# Nanobody mutations at an interface with AcpXL

The target was AcpXL, an acyl carrier protein from Gammaproteobacteria.

Target sequence: MTTLERLQALLVKHNQVTHGDLVPAASLEALGLDSMDTIDLLFNIEDEFNITVPRDQAPLKTLQDVVDYIDRLVSEQHVQPAIEERGP

The site combined helical residues, including L28, E29 and much of S35 to D47, with loop residues L33 and V53 to K61. The binder was a 122-residue nanobody.

Starting sequence: QVQLVESGGGLVQAGGSLRLSCAASGSISFIPEMGWYRQAPGKQRELVAVILFLLEPKYADSVEGRSTISSDNAKNTVYLQLSSLKPEDTAVYYCNAKEVPGRYSRDTDDYWGQGTQVTVSS

Here is the predicted structure of the unmutated complex.
Amino acid sequence: MTTLERLQALLVKHNQVTHGDLVPAASLEALGLDSMDTIDLLFNIEDEFNITVPRDQAPLKTLQDVVDYIDRLVSEQHVQPAIEERGP
Amino acid sequence: QVQLVESGGGLVQAGGSLRLSCAASGSISFIPEMGWYRQAPGKQRELVAVILFLLEPKYADSVEGRSTISSDNAKNTVYLQLSSLKPEDTAVYYCNAKEVPGRYSRDTDDYWGQGTQVTVSS
């Protein structure tokens, strides 16, 4: 599944948003998310994509902006750790 | 626990400007919403401006176009710039921070400052 499709699924499942409203150009404000909804979304994104989202992240305007940001974080944080821990 | 310290209030002429500061200190986890409320004599406390996580800042209609909220996250500080001040802006301005204590918690801990007086003379 694409990042967009995965994000849409999270929003439908957890934030009571109709899938038809989740076009890439959709404004996050127009989706009716309040501040607690964005916090829940933050945690759902971190768990789904196995990333850490900075808590001081600047505002994102559209669903596509969120997709692009997720893709960037995945790329930065999922750089394959060749061998991080083998013991001492 | 979070402590909030406001500064920047005072007496100003109508048409003037002020910058309010609110510094958060103490044991801070995650503060997704932080900003300013005000209470004029005989009125209920009302929102002025708030910075939100991932969303654009929100402003009351009465100050939209005349106010800017900003933050310095390195200092856990938010600022409210008020310009074109009117006598109607006279109020005690309170800093508010909503802290989320844990993942997926729907409860927030609300913290309030002691307030700073803004008085706008004609």
């Amino acid at each position: 599944m694409t990042t967009l499709e995965r994000l849409q699924a999270l929003l439908v499942k957890h934030n009571q948003v109709t899938h038809g409203d989740l076009v890439p150009a959709a404004s996050l404000e127009a989706l009716g998310l309040d501040s607690m909804d964005t916090i829940d979304l933050l945690f759902n994104i971190e768990d789904e994509f196995n990333i850490t989202v900075p808590r001081d992240q600047a505002p994102l305007k559209t669903l596509q902006d969120v997709v692009d940001y997720i893709d960037r974080l995945v790329s930065e944080q999922h750089v394959q750790p060749a061998i991080e821990e083998r013991g001492p | 626990q979070v402590q909030l310290v406001e500064s920047g209030g005072g007496l100003v002429q109508a048409g003037g400007s002020l910058r309010l500061s609110c510094a958060a200190s103490g044991s801070i986890s995650f503060i997704p919403e932080m900003g300013w409320y005000r209470q004029a004599p005989g009125k209920q406390r009302e929102l002025v401006a708030v910075i939100l996580f991932l969303l654009e800042p929100k402003y009351a209609d009465s100050v939209e176009g005349r106010s800017t909220i900003s933050s310095d996250n390195a200092k856990n500080t938010v600022y409210l710039q008020l310009s074109s001040l009117k006598p109607e802006d006279t109020a005690v301005y309170y800093c508010n921070a909503k802290e989320v204590p844990g993942r997926y918690s729907r409860d927030t801990d609300d913290y309030w400052g002691q307030g700073t007086q803004v008085t706008v003379s004609s």

All structures and outcomes were computed from predicted interfaces, not measured. Each round mutated the nanobody and was compared with the working design, the best up to that point. Numbering is sequential along each chain and follows no antibody scheme.

## 1. L54->V and L55->V

In CDR2, L54 packed against target Q57 and L60, sharing a backbone hydrogen bond with L60, while L55 lay against target L28 and T38. In summary, the pair was a predicted setback. No reliable complex emerged, possibly because the shorter valines could not reach these surfaces.

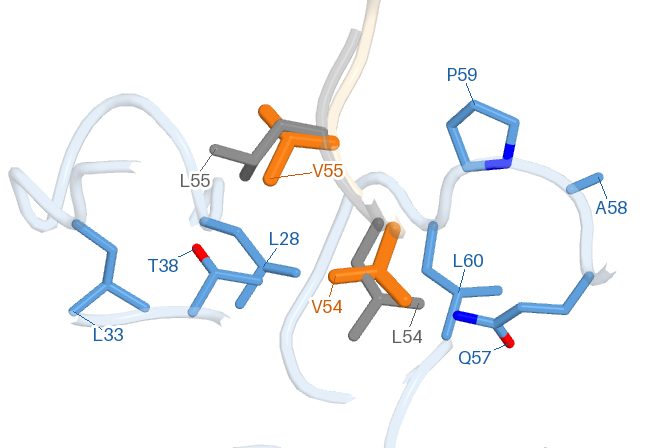
L54->V and L55->V near target L28, T38, Q57 and L60, with old side chains gray, new ones orange and target residues blue. In every panel, a dashed line is a polar contact in that particular model; some don't hold up in repeat predictions, and the text doesn't count them.

## 2. F30->M and R103->T

F30 in CDR1 touched target I39, L42 and R55. R103 in CDR3 touched target F43 and formed salt bridges with E46 and D47, but lay near the like-charged R55. Following these mutations, predicted binding was about as good as the working design's, and neither was kept. M30 preserved the packing, T103 made no lasting contact, and binder Y104 lost some hydrogen bonds. Relief of charge repulsion may have offset the losses.

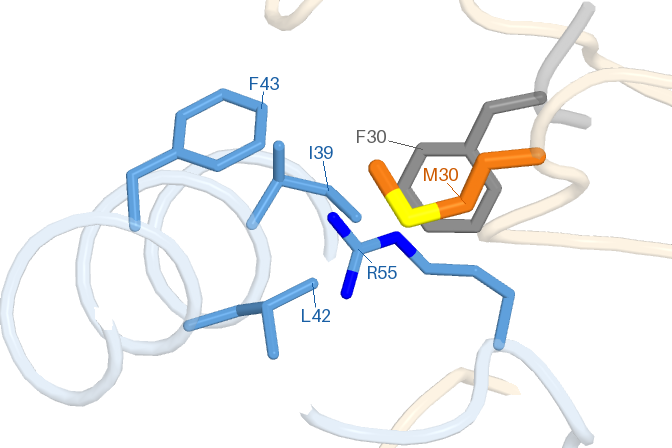
F30->M near target I39, L42 and R55.

## 3. P32->F and L54->M

P32 in CDR1 rested on target I39, and L54 on target Q57 and L60. Under these mutations, the modelled interface became neither stronger nor weaker, so the working design stood. F32 added target S35, while M54 kept the backbone bond to L60 but stopped packing against it, perhaps an even trade.

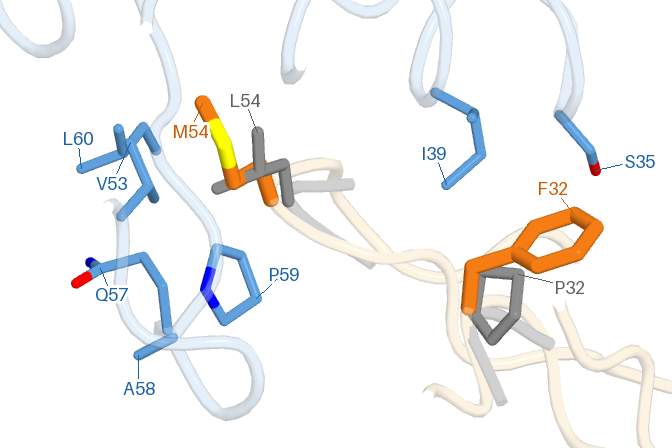
P32->F and L54->M near target S35, I39, Q57 and L60.

## 4. L52->W and F53->H

In CDR2, L52 grazed target S35, while F53 touched target L42 and R55 and made a backbone hydrogen bond to T38. Overall, the change was predicted to be neutral and was not adopted. W52 remained peripheral. H53 exchanged the T38 bond for bonds to the target backbone at P54, D56 and A58, but binder F30 left I39, possibly cancelling any benefit.

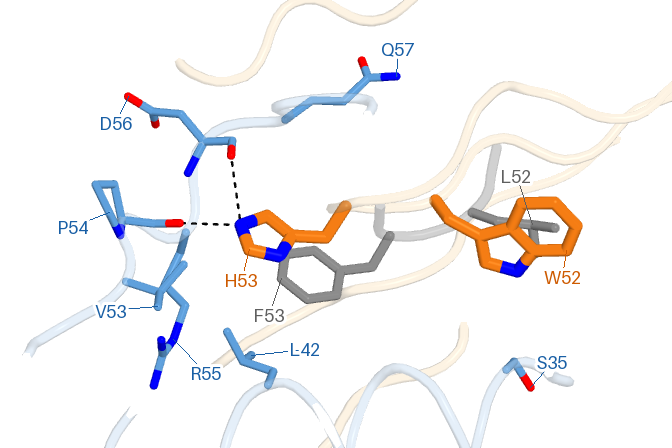
L52->W and F53->H near target S35, L42, P54 and D56.

## 5. P32->A and F53->H

P32 lay against target I39, and F53 against target L42 and R55. Following these mutations, the target was predicted to be bound far better, and this became the working design. A32 retained I39, and H53 packed on target T38, I39 and L42. Binder F30 moved to target F43, L52 settled on S35, and L54 reached L41. Since F53->H had also appeared in the neutral round 4, removing the rigid proline may have allowed this rearrangement, although neither mutation was tested alone.

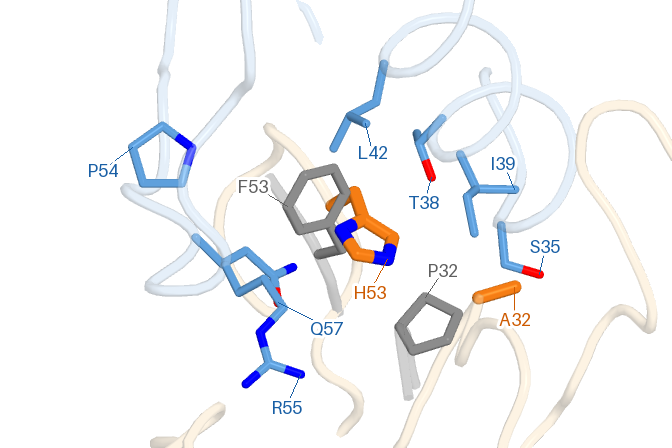
P32->A and F53->H near target T38, I39 and L42.

## 6. I31->Y and Y104->F

I31 in CDR1 only brushed target I39. Y104 in CDR3 packed against target D40, F43 and N44 and hydrogen-bonded to F43, N44 and D47. Under these mutations, the predicted interface became much weaker, and they were discarded. The binder could not be placed reliably. Loss of the tyrosine hydroxyl or added bulk at position 31 could have been responsible.

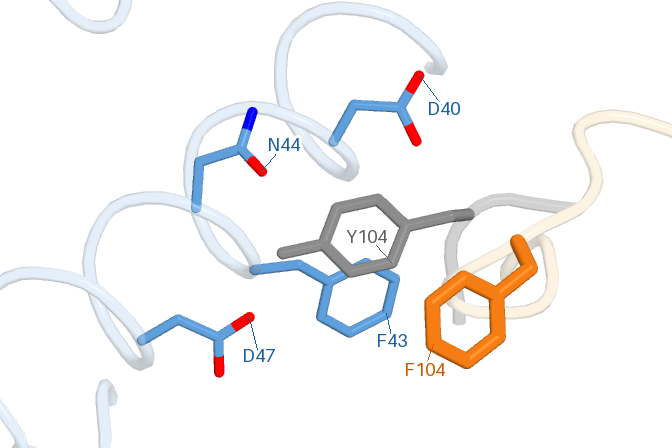
Y104->F near target F43, N44 and D47.

## 7. H53->R and T108->V

H53 touched target T38, I39 and L42, and T108 in CDR3 touched target M36. The predicted result was an improvement, and both mutations entered the working design. R53 kept L42 and hydrogen-bonded to target Q57 and the P54 backbone, while binder L54 gained a backbone bond to Q57. V108 stayed on M36. Arginine's reach plausibly suited the polar loop and valine the nonpolar methionine, but their contributions were not separated.

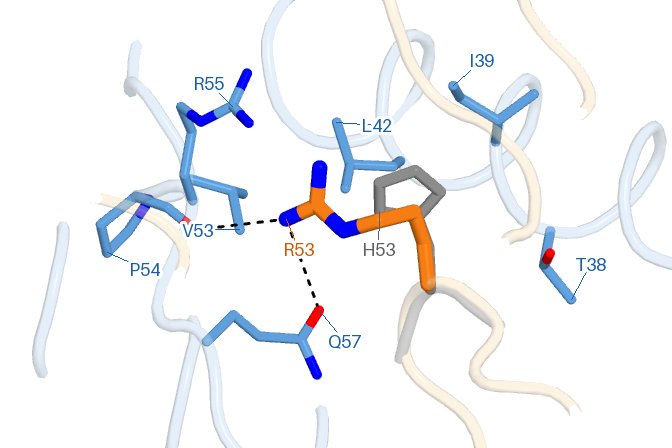
H53->R near target L42, P54 and Q57.

## 8. S29->F and R53->H

S29 in CDR1 had no stable contact, whereas R53 engaged target L42, P54 and Q57. Following these mutations, predicted binding was far worse, and the working design was retained. F29 reached target F43, but H53 shifted to T38 and I39, and binder packing on target S35 and L41 diminished. The new aromatic contact apparently did not compensate for these losses and the missing loop bonds.

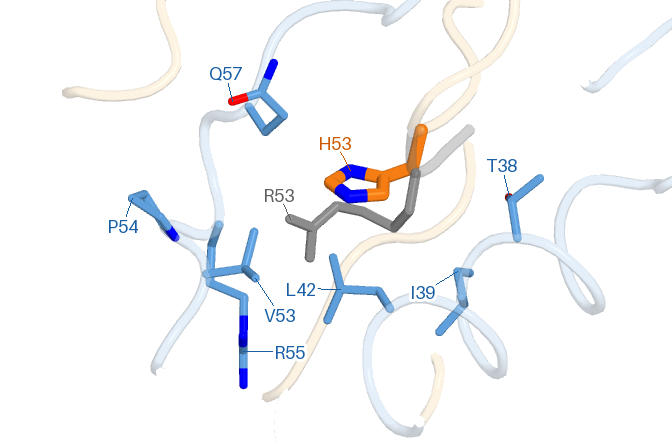
R53->H near target T38, I39, P54 and Q57.

## 9. A32->I and E33->Q

A32 touched target I39, and its CDR1 neighbor E33 packed against and hydrogen-bonded to target S35. Under these mutations, the modelled interface became weaker, and both were dropped. I32 spread across target S35, M36 and I39, while Q33 kept the packing but not the bond. A neutral amide may have been a poorer partner for the serine hydroxyl than a carboxylate.

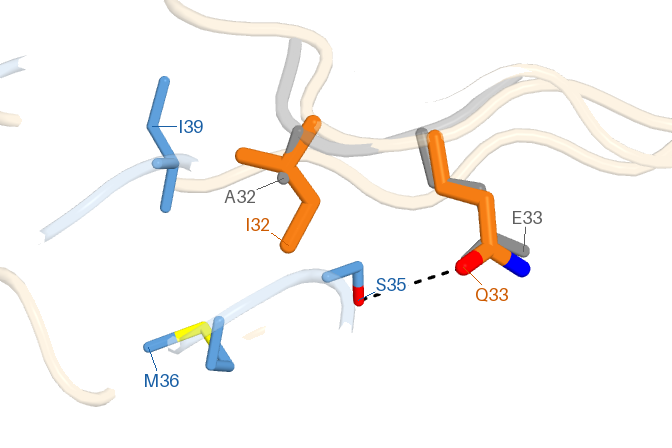
A32->I and E33->Q near target S35, M36 and I39.

## 10. A32->P and L55->Y

A32 sat against target I39, and L55 against target L28 and T38. The pair amounted to a large predicted setback and was rejected. No dependable pose was found. Restoring proline may have undone the round 5 rearrangement, or tyrosine may have fitted leucine's place poorly.

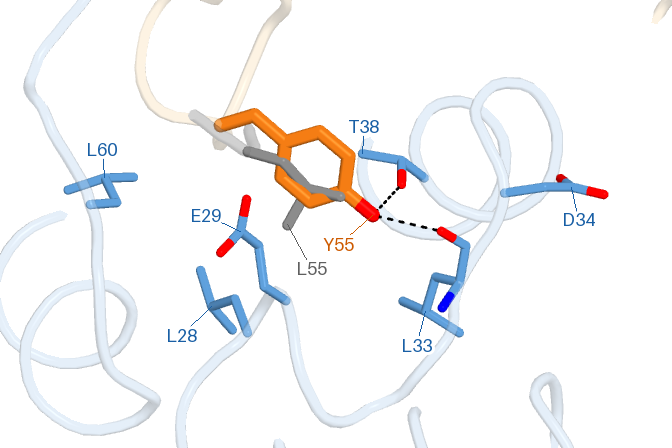
L55->Y near target L28 and T38.

## 11. L52->W and Y104->M

L52 packed on target S35, and Y104 bonded to target F43, N44 and D47. Following these mutations, the target was predicted to be bound much less well, so neither was kept. W52 added target D34, but M104 held no stable contact. Because L52->W had been tolerated in round 4, albeit in another background, losing tyrosine was the likelier cause.

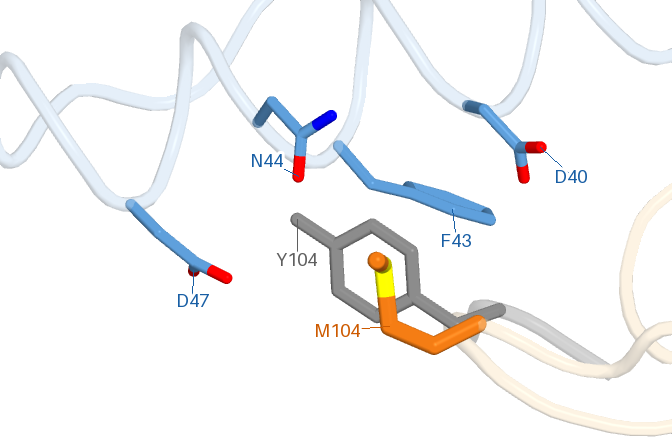
Y104->M near target F43, N44 and D47.

## 12. E33->D and R53->H

E33 hydrogen-bonded to target S35, and R53 to target P54 and Q57. Under these mutations, the computed interface weakened greatly, and the working design stood. D33 scarcely reached S35, and H53 only packed on target I39 and L42. Binder L54 lost its bond to Q57, and framework residues N73 and N76 lost contacts with target R55. Both replacements were probably too short to preserve the original hydrogen bonds.

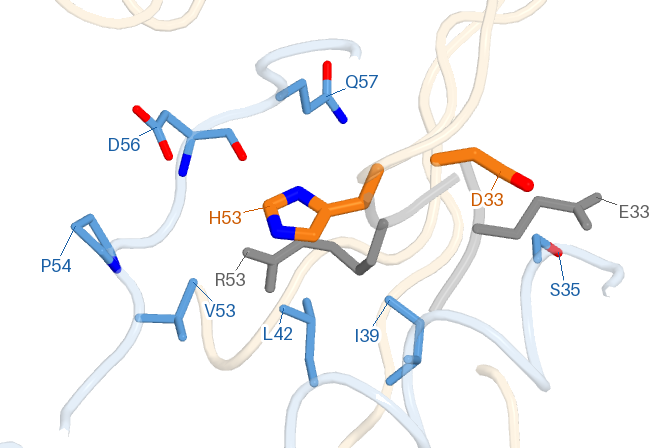
E33->D and R53->H near target S35, L42, P54 and Q57.

## 13. L55->G and K58->Y

L55 packed against target L28 and T38, while K58 in CDR2 grazed target E29. Overall, this was a major predicted setback and was not carried forward. The model gave no reliable arrangement. Glycine removed a nonpolar side chain and tyrosine removed a positive charge near E29, and either loss could have mattered.

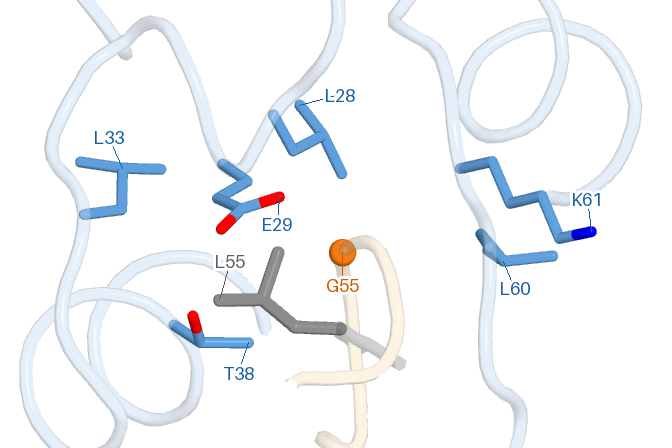
L55->G near target L28, E29 and T38.

## 14. V100->Y and V108->I

Both CDR3 valines rested on target M36. Following these mutations, predicted binding was far poorer, and both valines were retained. No credible pose resulted. Enlarging both side chains may have crowded the methionine.

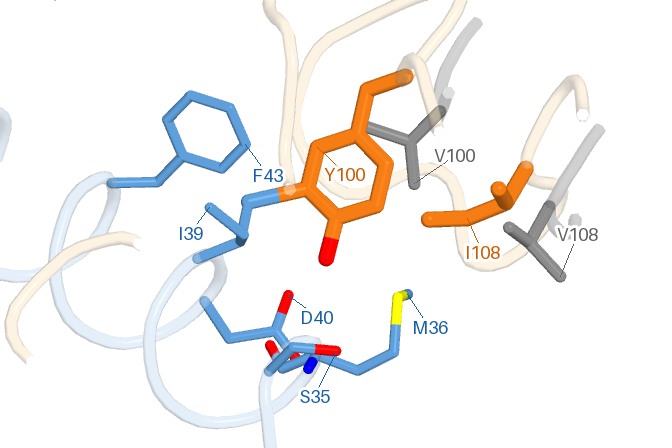
V100->Y and V108->I near target M36 and I39.

## 15. R53->T and R103->K

R53 bonded to target P54 and Q57, while R103 bonded to the target F43 backbone and paired with E46 and D47. Under these mutations, the predicted interface became much weaker, and they were discarded. K103 kept the salt bridges but lost the backbone bond. T53 contacted target T38, I39 and L42, and neither it nor binder L54 bonded to Q57. Preserving charge at 103 was apparently not enough to offset the lost hydrogen bonds.

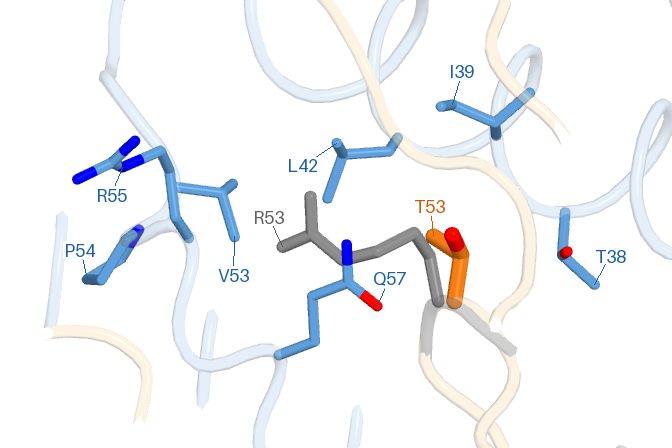
R53->T near target T38, L42, P54 and Q57.

## 16. A32->V and P57->A

A32 touched target I39, and P57 in CDR2 brushed target P59. The predicted result was a large setback, leaving the working design unchanged. V32 added target S35 and M36, A57 had no lasting contact, and binder R53 lost its bond to Q57. Removing proline may have loosened CDR2. Bulk at 32 alone was a poor explanation, since the larger isoleucine accompanied a milder loss in round 9.

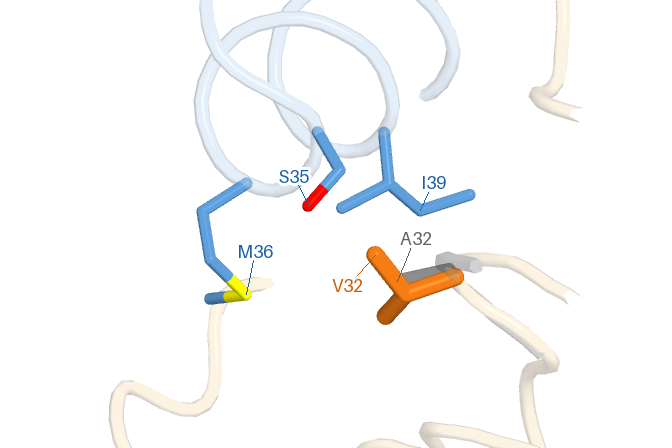
A32->V near target S35, M36 and I39.

## 17. L54->F and Y104->H

L54 packed on target L41 and L42 and made backbone bonds to Q57 and L60. Y104 bonded to target F43, N44 and D47. Following these mutations, the target was predicted to be bound far less well, and neither was adopted. F54 packed more widely but lost L41, and both it and binder R53 lacked bonds to target Q57. H104 retained F43 packing and the D47 bond but lost N44, suggesting that histidine only partly replaced tyrosine.

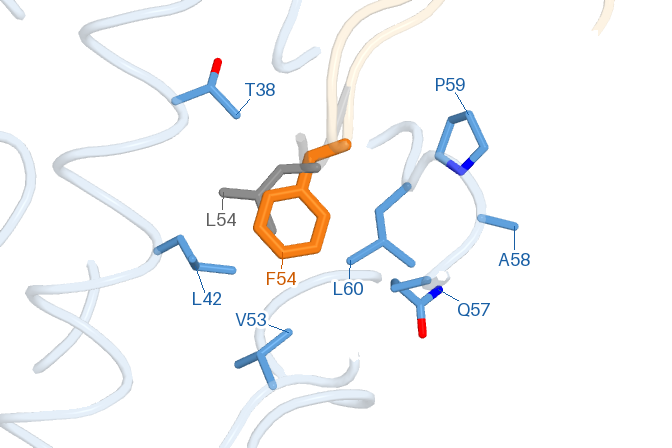
L54->F near target T38, L42, Q57 and L60.

## 18. R53->I and L55->Q

R53 engaged target L42, P54 and Q57, and L55 packed on target L28 and T38. Under these mutations, the modelled interface weakened markedly, and both were dropped. I53 moved to target T38 and I39, while Q55 traded its packing for a bond to the L33 backbone. Binder R106 gained a salt bridge with target D40, but this apparently could not offset the lost loop bonds and nonpolar packing.

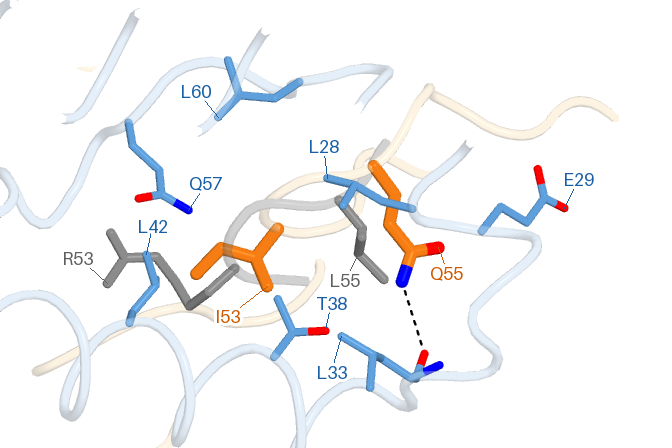
R53->I and L55->Q near target L28, L33, T38 and Q57.

## 19. G102->N and Y104->L

G102 in CDR3 grazed target F43, and Y104 bonded to target F43, N44 and D47. In summary, the pair was a large predicted setback and was rejected. Neither new residue held a stable contact, and binder E33 and V100 left target S35 and M36, respectively. Losing tyrosine's interactions or glycine's flexibility may have displaced CDR3.

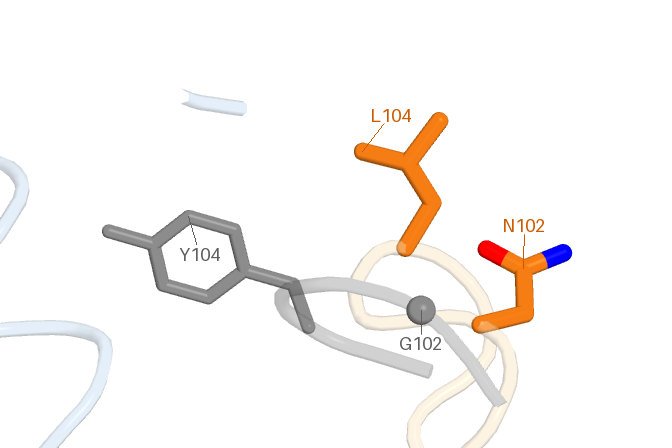
G102->N and Y104->L, with the old binder overlaid on the new pose and no target residue close enough to be drawn.

## What the predictions favor

The best design came from round 7 and differed from the start by P32->A, F53->R and T108->V. It was predicted to bind far better than the starting nanobody, with moderate confidence in the modelled interface.

Final sequence: QVQLVESGGGLVQAGGSLRLSCAASGSISFIAEMGWYRQAPGKQRELVAVILRLLEPKYADSVEGRSTISSDNAKNTVYLQLSSLKPEDTAVYYCNAKEVPGRYSRDVDDYWGQGTQVTVSS

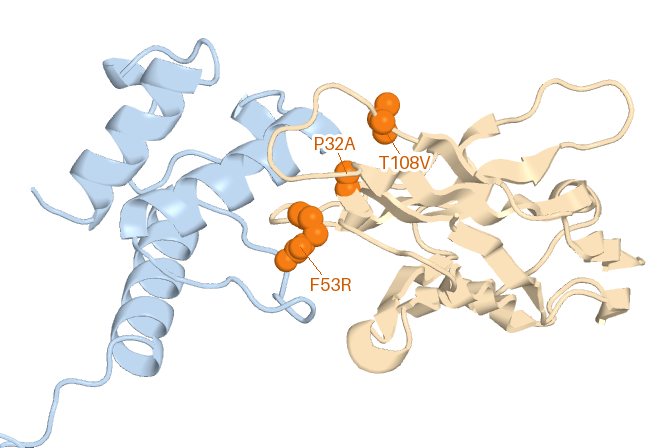
The final complex, with the target pale blue, the binder pale orange and side chains that differ from the start as orange spheres.

Because mutations came in pairs, preferences at single positions remained inferences. In CDR2, the predictions favored a long hydrogen-bond donor, R53, reaching target P54 and Q57. They also favored leucines at 54 and 55, the first against target L41 and L42 with its backbone bonded to Q57 and L60, and the second against L28 and T38.

In CDR1, they favored a small A32 against target I39 and the full reach and carboxylate of E33 at S35. In CDR3, they favored compact valines at 100 and 108 on target M36, and a hydroxyl-bearing aromatic, Y104, at F43, N44 and D47. R103 complemented the acidic target E46 and D47, although its removal was tolerated in one early pair.

The changes to avoid were replacing L55 or Y104, shortening R53 or E33, and enlarging both residues on target M36. Every round that did so lowered predicted binding, even when it added packing elsewhere.